# Side-chain replacements in a minibinder against a bacterial GrpB family protein

The binder covers a varied surface on its target, a bacterial GrpB family protein. A hydrophobic patch near the target's N-terminus adjoins a set of strands and loops, bordered by helices bearing charged side chains. All structures and outcomes here come from computation rather than measurement.

Target sequence: MQDKRLQEMTLEELWELFPVVLTPHNPQWSYWAKEEMQLLSSLLAGYNPAINHIGSTAIPNIQSKPIVDILVEVSPDIKLQPIKNILEANGYIGMAQSGNRLSLNKGYTSKGYADKVFHIHIRRFDDNDEILFRDYLIGHPDAAKEYEILKLSLLPKYRHNRDGYTDAKTEFVNRMIKAAKRAFYQVRPSSH

Starting binder, 86 residues in three helices: SIEDLTEAQAKTLVYALDFYKRMLYILAYAAKEGKEEIKERIREVDELQREYMKVYFRKKGVEGEPSEEEYEEVKEELEELERLNH

Predicted structure:
Amino acid sequence: MQDKRLQEMTLEELWELFPVVLTPHNPQWSYWAKEEMQLLSSLLAGYNPAINHIGSTAIPNIQSKPIVDILVEVSPDIKLQPIKNILEANGYIGMAQSGNRLSLNKGYTSKGYADKVFHIHIRRFDDNDEILFRDYLIGHPDAAKEYEILKLSLLPKYRHNRDGYTDAKTEFVNRMIKAAKRAFYQVRPSSH
Amino acid sequence: SIEDLTEAQAKTLVYALDFYKRMLYILAYAAKEGKEEIKERIREVDELQREYMKVYFRKKGVEGEPSEEEYEEVKEELEELERLNH
Repeated sequence: MQDKRLQEMTLEELWELFPVVLTPHNPQWSYWAKEEMQLLSSLLAGYNPAINHIGSTAIPNIQSKPIVDILVEVSPDIKLQPIKNILEANGYIGMAQSGNRLSLNKGYTSKGYADKVFHIHIRRFDDNDEILFRDYLIGHPDAAKEYEILKLSLLPKYRHNRDGYTDAKTEFVNRMIKAAKRAFYQVRPSSH
Repeated sequence: SIEDLTEAQAKTLVYALDFYKRMLYILAYAAKEGKEEIKERIREVDELQREYMKVYFRKKGVEGEPSEEEYEEVKEELEELERLNH
């Protein structure tokens, strides 16, 4: 593997290089996210972004993939290509764009994951249900444990089948986002 | 053949090819030699993924060629699912 030419790697070899793995929560993930968010804030200062640590690494006391997800929201009036160019010049690897979304990775190498791995999600303002999901699970430890149990139960079946793993998690996440929205509306009316 | 795939099989292949394409971008970035070979493979994977997207829509009951908006919806779904994978 180590001296194999990169252009010769098969899909199966790439799946082994970047497996689905869950690890105990690492308190350092919040510090890694903070440092990366500060860097992103500096690089994208002219775009006035809203930047948030999201995903399972932002939720304490549950297992997660050791991949720190960061959400970056920008105005719909801003073109994404200049943002992609800035980030690619600063160590991020751009992925294929779709619609009004851009994703970039950092910490994927030809030898597998680096020590710190980031997924950067560039979105338009209000395309941010992940914040509601995060906050709901932080405030509801029983729901967070349910999510962990779901992820662990799916892992043996879906180690190299990311579509199945993702589909099962999507149903749970959508339920939690719906619950978070209901809780929000109930609190707002009662505060009158 | 590709026309014999179920809706679920076509969806699975669209997702698998999306993962492969993302990893090929990483390899193209890292490559000191063979970068153009990797870029050609990205184009081939993208073309194949689009063909499986056509099958996926056909099995869902979409008649005719999928619109660019429909392809864009699948691409946005793939971005959402990749994010939720973490």

Each design makes replacements in the binder, building on the best design so far, and is compared with it.

## Phe19 to Tyr and Ala31 to Gly

Phe19, in helix 1, rests against the target's Leu11, Leu14, Trp15 and Arg162, while Ala31, in a loop, grazes target Leu6. The design comes out behind in the prediction and is dropped. Its placement on the target is too uncertain to read contacts from. The hydroxyl may suit this largely hydrophobic site poorly, or glycine may loosen the loop.

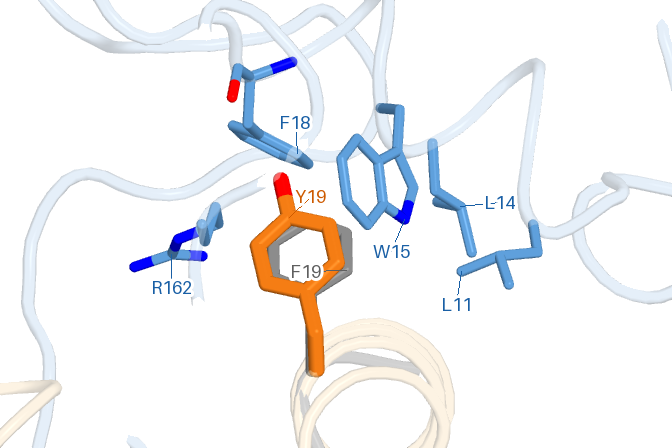
Phe19 to Tyr, overlaid on the earlier design's pose near target Leu11, Trp15 and Arg162, with the old side chain gray, the new one orange and target residues blue. Dashes in these pictures mark polar contacts in a single prediction; the discussion ignores those that don't recur across predictions.

## Tyr25 to Lys and Asn85 to Trp

Tyr25, in helix 1, lies against target Met95 and Ala96. Asn85, ending helix 3, hydrogen-bonds to target Lys65 and Thr166. This pair comes out ahead in the prediction and is carried forward. Lys25 touches target Met95 and hydrogen-bonds to its backbone, while Trp85 spreads over target Thr166, Lys169 and Thr170. Either the new bond or the broad ring could be responsible.

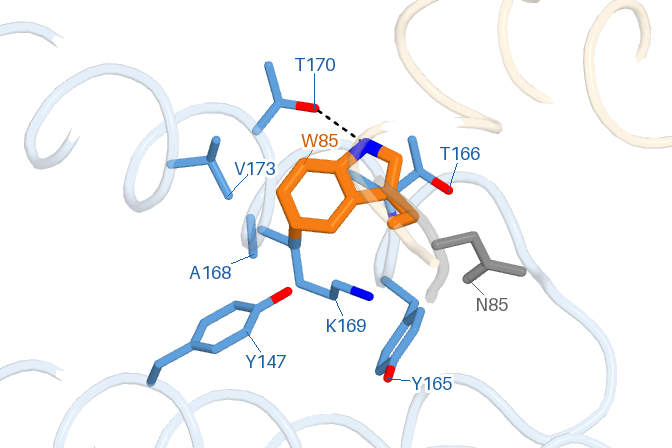
Asn85 to Trp beside target Thr166, Lys169 and Thr170.

## Ala30 to Ile

Ala30, at the end of helix 1, only just reaches target Ser110. The prediction is about level, so alanine stays. Ile30 contacts target Leu6, Thr109 and Ser110, but the added packing brings no clear benefit.

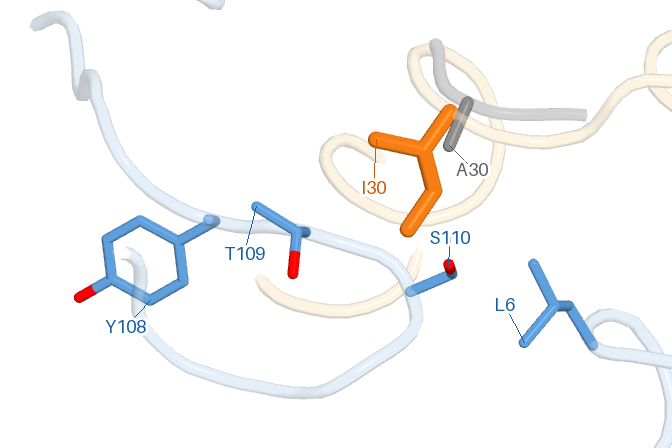
Ala30 to Ile beside target Leu6, Thr109 and Ser110.

## Glu79 to Asp and His86 to Met

Glu79, in helix 3, touches target Arg101 and hydrogen-bonds to Ser103. The binder's terminal His86 sits against target Lys65 and His119. The design comes out roughly even, and neither replacement is kept. Asp79 preserves the bond to target Ser103, and Met86 exchanges target His119 for Tyr158, perhaps a trade of similar value.

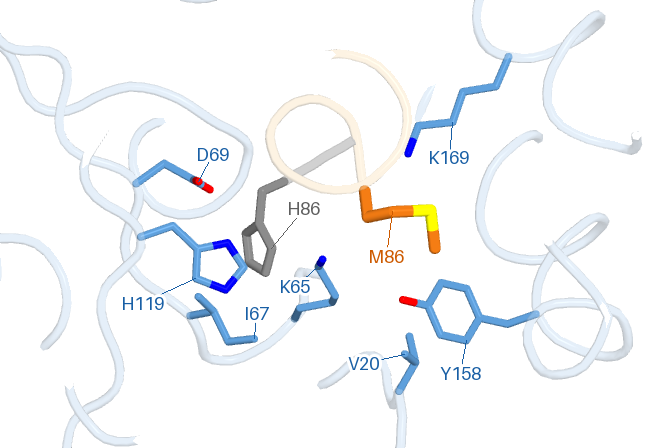
His86 to Met among target Lys65, His119 and Tyr158.

## Phe19 to Asp and Glu76 to Arg

Phe19 spans the target's hydrophobic patch and Arg162, and Glu76, in helix 3, touches target Ser98. In the prediction this design falls behind, and it is set aside. Asp19 forms a salt bridge with target Arg162 but leaves both leucines, while Arg76 hardly reaches target Ser98. Lost packing could be the cost, as could a positive charge near target Arg101.

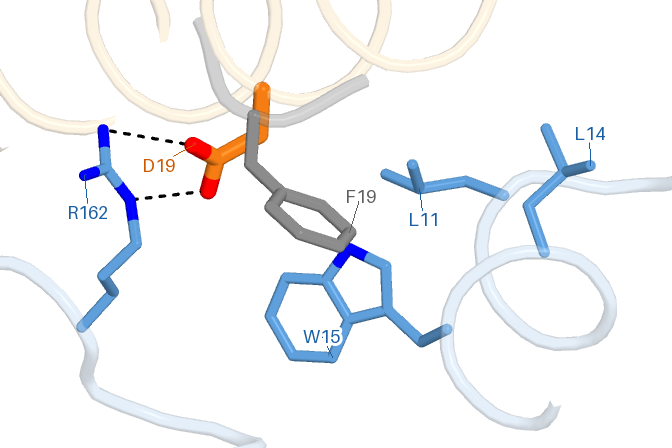
Phe19 to Asp with target Leu11, Leu14, Trp15 and Arg162.

## Ala30 to Ile, Arg83 to Leu and Trp85 to Asn

Ala30 grazes target Ser110, and Trp85 covers target Thr166, Lys169 and Thr170. Arg83, in helix 3, forms a salt bridge with target Glu130 but lies near the like charges of target Arg101 and Arg123. The three replacements come out ahead in the prediction, and all are kept.

Leu83 nestles against target Ile54, Asp69, His121 and Glu130, Ile30 packs as it did alone, and Asn85 recovers its hydrogen bonds. Since Ile30 alone makes little difference, relief of repulsion at position 83 is a plausible reason, although no design isolates it.

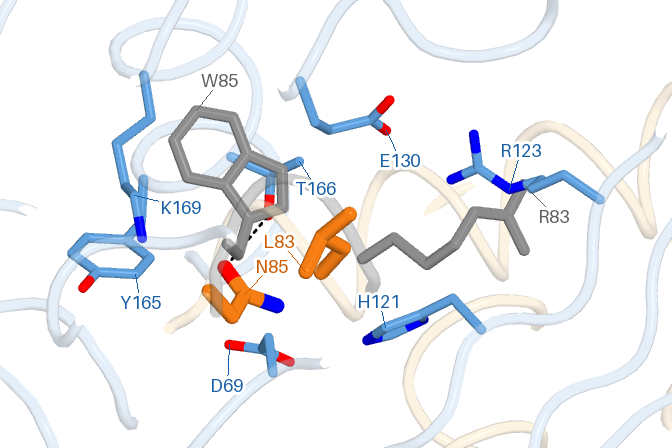
Trp85 to Asn and Arg83 to Leu near target His121, Arg123, Glu130 and Thr166.

## Phe19 to Asp

Phe19 now contacts target Leu11, Trp15 and Arg162. Made alone, this replacement comes out ahead in the prediction and is retained. Asp19 gives up the hydrophobic contacts for a salt bridge with target Arg162, which suggests that charge pairing is worth more here. It also casts suspicion on Arg76 in the earlier pair, though the surrounding binder has changed too.

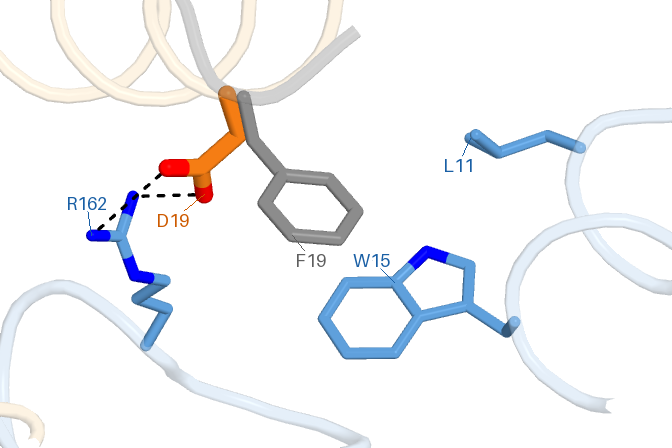
Phe19 to Asp with target Leu11, Trp15 and Arg162.

## Glu76 to Asp and Glu80 to Lys

Both helix 3 glutamates touch target Arg101, and Glu80 forms a salt bridge with it. The predicted result is essentially a tie, so both glutamates remain. Asp76 adds a hydrogen bond to target Ser98, whereas Lys80 loses the salt bridge. A gain and a loss may be cancelling.

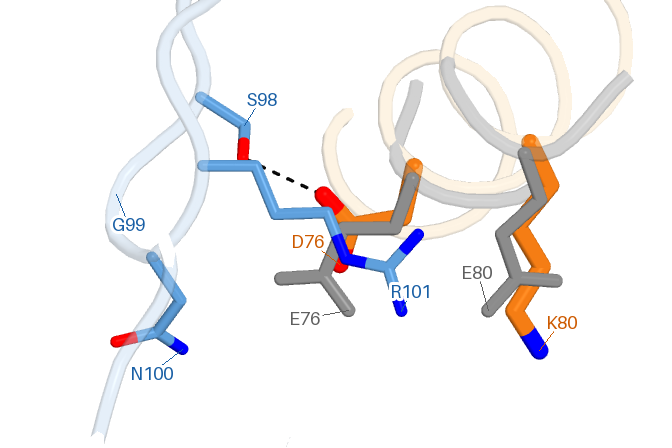
Glu76 to Asp and Glu80 to Lys beside target Ser98 and Arg101.

## Glu79 to Ile

In the best design so far, Glu79 leans on target Ala96. The replacement comes out about level in the prediction and is not adopted. Ile79 reaches target Ala96, Gln97 and Arg101, but the binder's Lys75 and Glu80 lose some packing, possibly offsetting any gain.

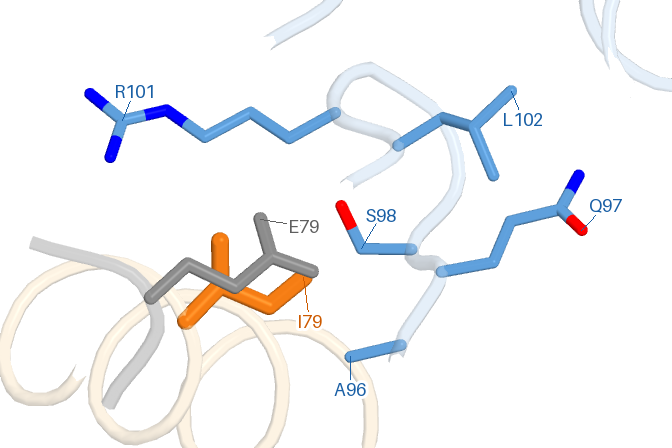
Glu79 to Ile beside target Ala96, Gln97 and Arg101.

## Asp19 to Tyr and His86 to Arg

Asp19 pairs with target Arg162, while His86 touches target Ile67 and hydrogen-bonds to Asp69 and His119. The prediction puts this design behind, and it is discarded. Tyr19 hydrogen-bonds to target Trp15 but cannot form the salt bridge. Arg86 bonds to target His119 and the Lys65 backbone, yet loses Ile67 and Asp69. The losses at either site could explain the result.

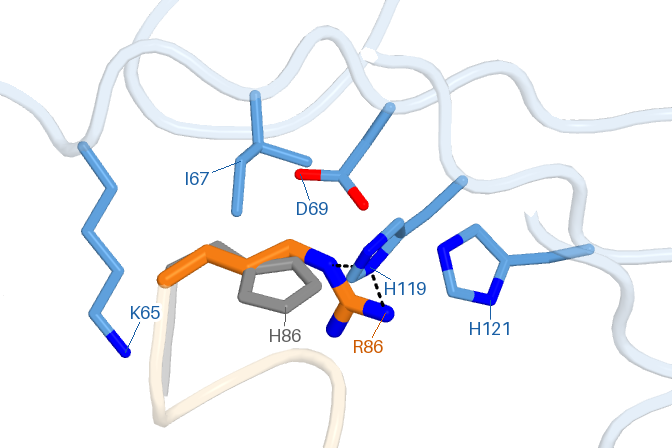
His86 to Arg among target Lys65, Ile67, Asp69 and His119.

## Lys25 to Arg and Glu37 to Tyr

Lys25 bonds to the backbone of target Met95, and Glu37, in helix 2, has no lasting target partner. This pair comes out behind in the prediction and is not kept. Arg25 makes the same contacts as lysine, and Tyr37 adds one with target Gln7, so the contacts do not explain the setback.

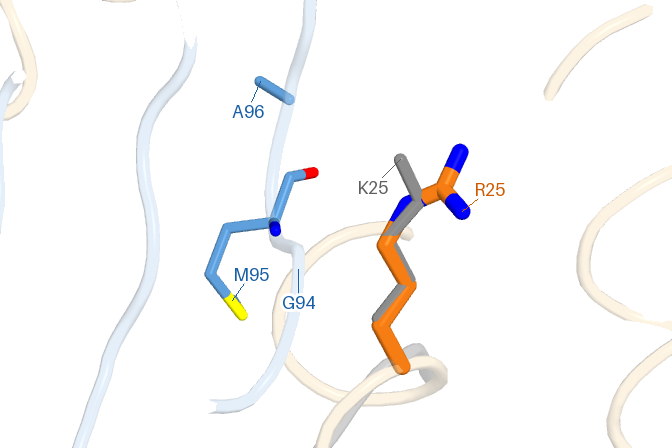
Lys25 to Arg beside target Gly94, Met95 and Ala96.

## Lys11 to Ser and Arg22 to Ile

In helix 1, Lys11 makes no consistent contact with the target, while Arg22 lies against target Met95. The design comes out far behind in the prediction, so both residues stay as they are. Ser11 gains a hydrogen bond to target Asp163, and Ile22 still touches Met95, leaving so large a drop unexplained. Removing two positive charges may matter, as may using residues less favorable to a helix.

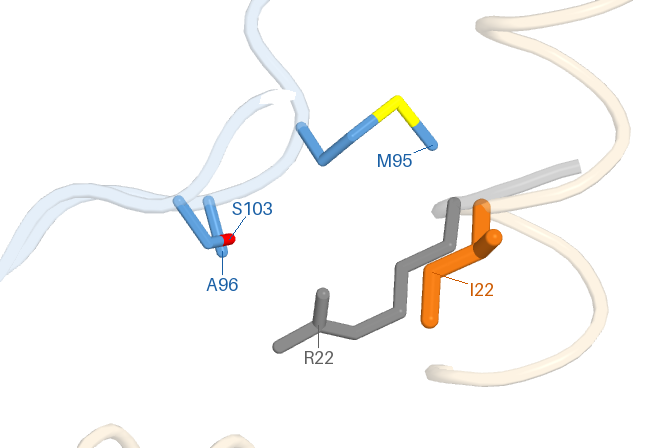
Arg22 to Ile beside target Met95, Ala96 and Ser103.

## Glu72 to Asp and Glu76 to Asp

In helix 3, Glu72 touches target Ser98 and hydrogen-bonds to the Gly99 backbone, while Glu76 rests on target Arg101. With both shortened, the design comes out ahead in the prediction and is carried forward. Asp72 keeps the same contacts, and Asp76 adds hydrogen bonds to target Ser98 and Arg101. Farther away, the binder's His86 gains backbone hydrogen bonds with target Ser64 and Lys65. Shorter acids may fit the loop around target Ser98 more snugly, but neither can be credited alone.

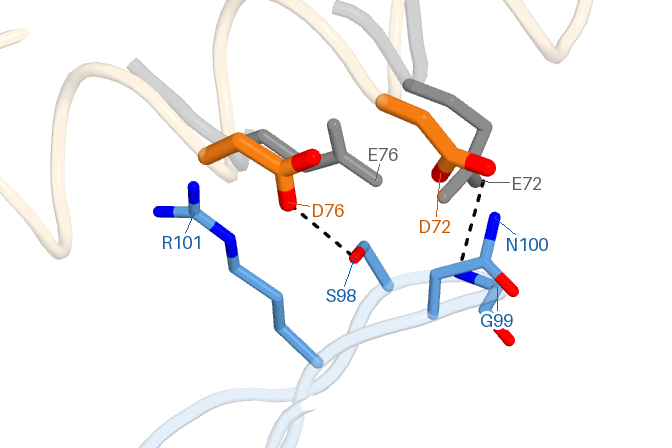
Glu72 to Asp and Glu76 to Asp along target Ser98, Gly99 and Arg101.

## Glu37 to Lys

Glu37, in helix 2, now brushes target Gln7. Reversing its charge leaves the prediction about unchanged, and glutamate stays. Lys37 finds no stable partner, as might be expected at the rim of an interface.

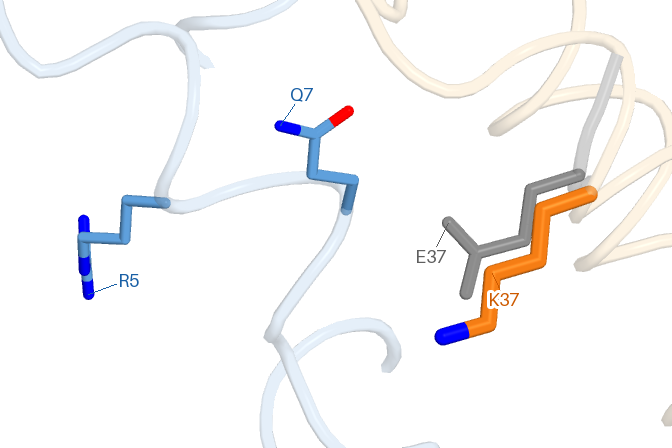
Glu37 to Lys near target Arg5 and Gln7.

## Tyr15 to Asn and Glu79 to Asp

Tyr15, in helix 1, skims target Asp163. Glu79 now forms salt bridges with target Arg101 and Arg123 and hydrogen-bonds to His121. The design comes out roughly even in the prediction and is not taken forward. Asn15 remains marginal, while Asp79 keeps both salt bridges and bonds to target Ser103 instead, so either acid seems to serve.

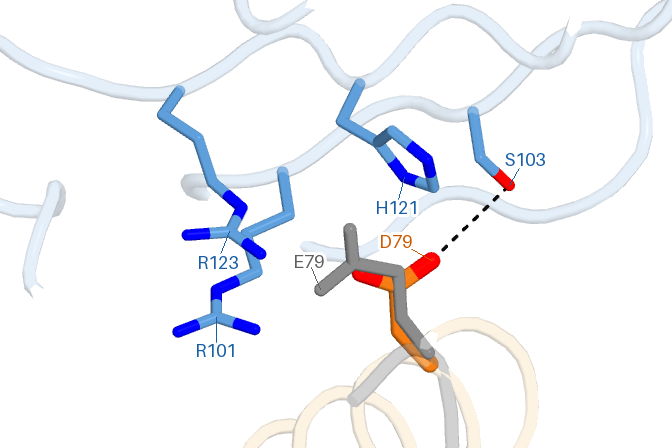
Glu79 to Asp among target Arg101, Ser103, His121 and Arg123.

## The resulting binder and what the target favors

The best design overall is the one made by replacing Glu72 and Glu76 with Asp. It also carries Asp19, Lys25, Ile30 and Leu83, and it comes out far ahead of the start in the prediction, with a confidently modelled interface.

Final sequence: SIEDLTEAQAKTLVYALDDYKRMLKILAYIAKEGKEEIKERIREVDELQREYMKVYFRKKGVEGEPSEEEYDEVKDELEELELLNH

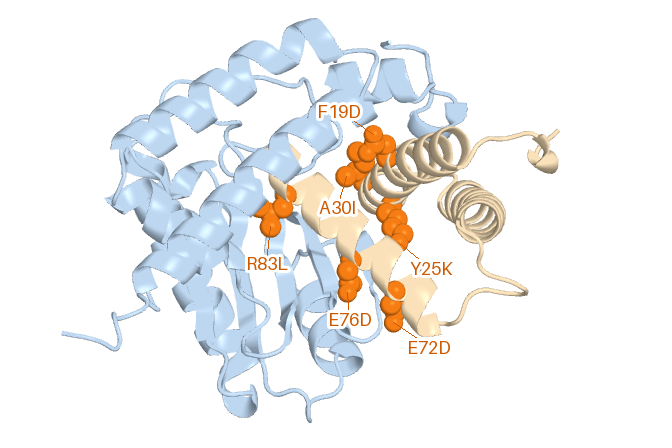
The whole final complex, with the target pale blue, the binder pale orange and side chains that differ from the start as orange spheres.

On helix 1, the predictions favor a short acid at position 19 facing target Arg162, the only gain traced to a single replacement. The binder's Tyr20, Met23, Ile26, Leu27 and Ile30 cover the hydrophobic patch, although only position 30 is varied, with little effect alone. Arg22 and Lys25 lay long, basic side chains against target Met95.

On helix 3, the favored design has short acids at 72 and 76 for the target's Ser98 loop, acids at 79 and 80 near target Arg101, and an uncharged leucine at 83. Position 79 tolerates Asp or Ile. At the binder's tip, Leu84 packs against a target helix and His86 hydrogen-bonds to target Asp69 and His119.

The predictions argue against Tyr19, Arg76, Arg86, the pairing of Arg25 with Tyr37 and especially Ser11 with Ile22, though each of these binder residues is seen only alongside another replacement. Overall, they appear to favor matching the target's local charge and hydrogen-bonding groups over simply adding contact.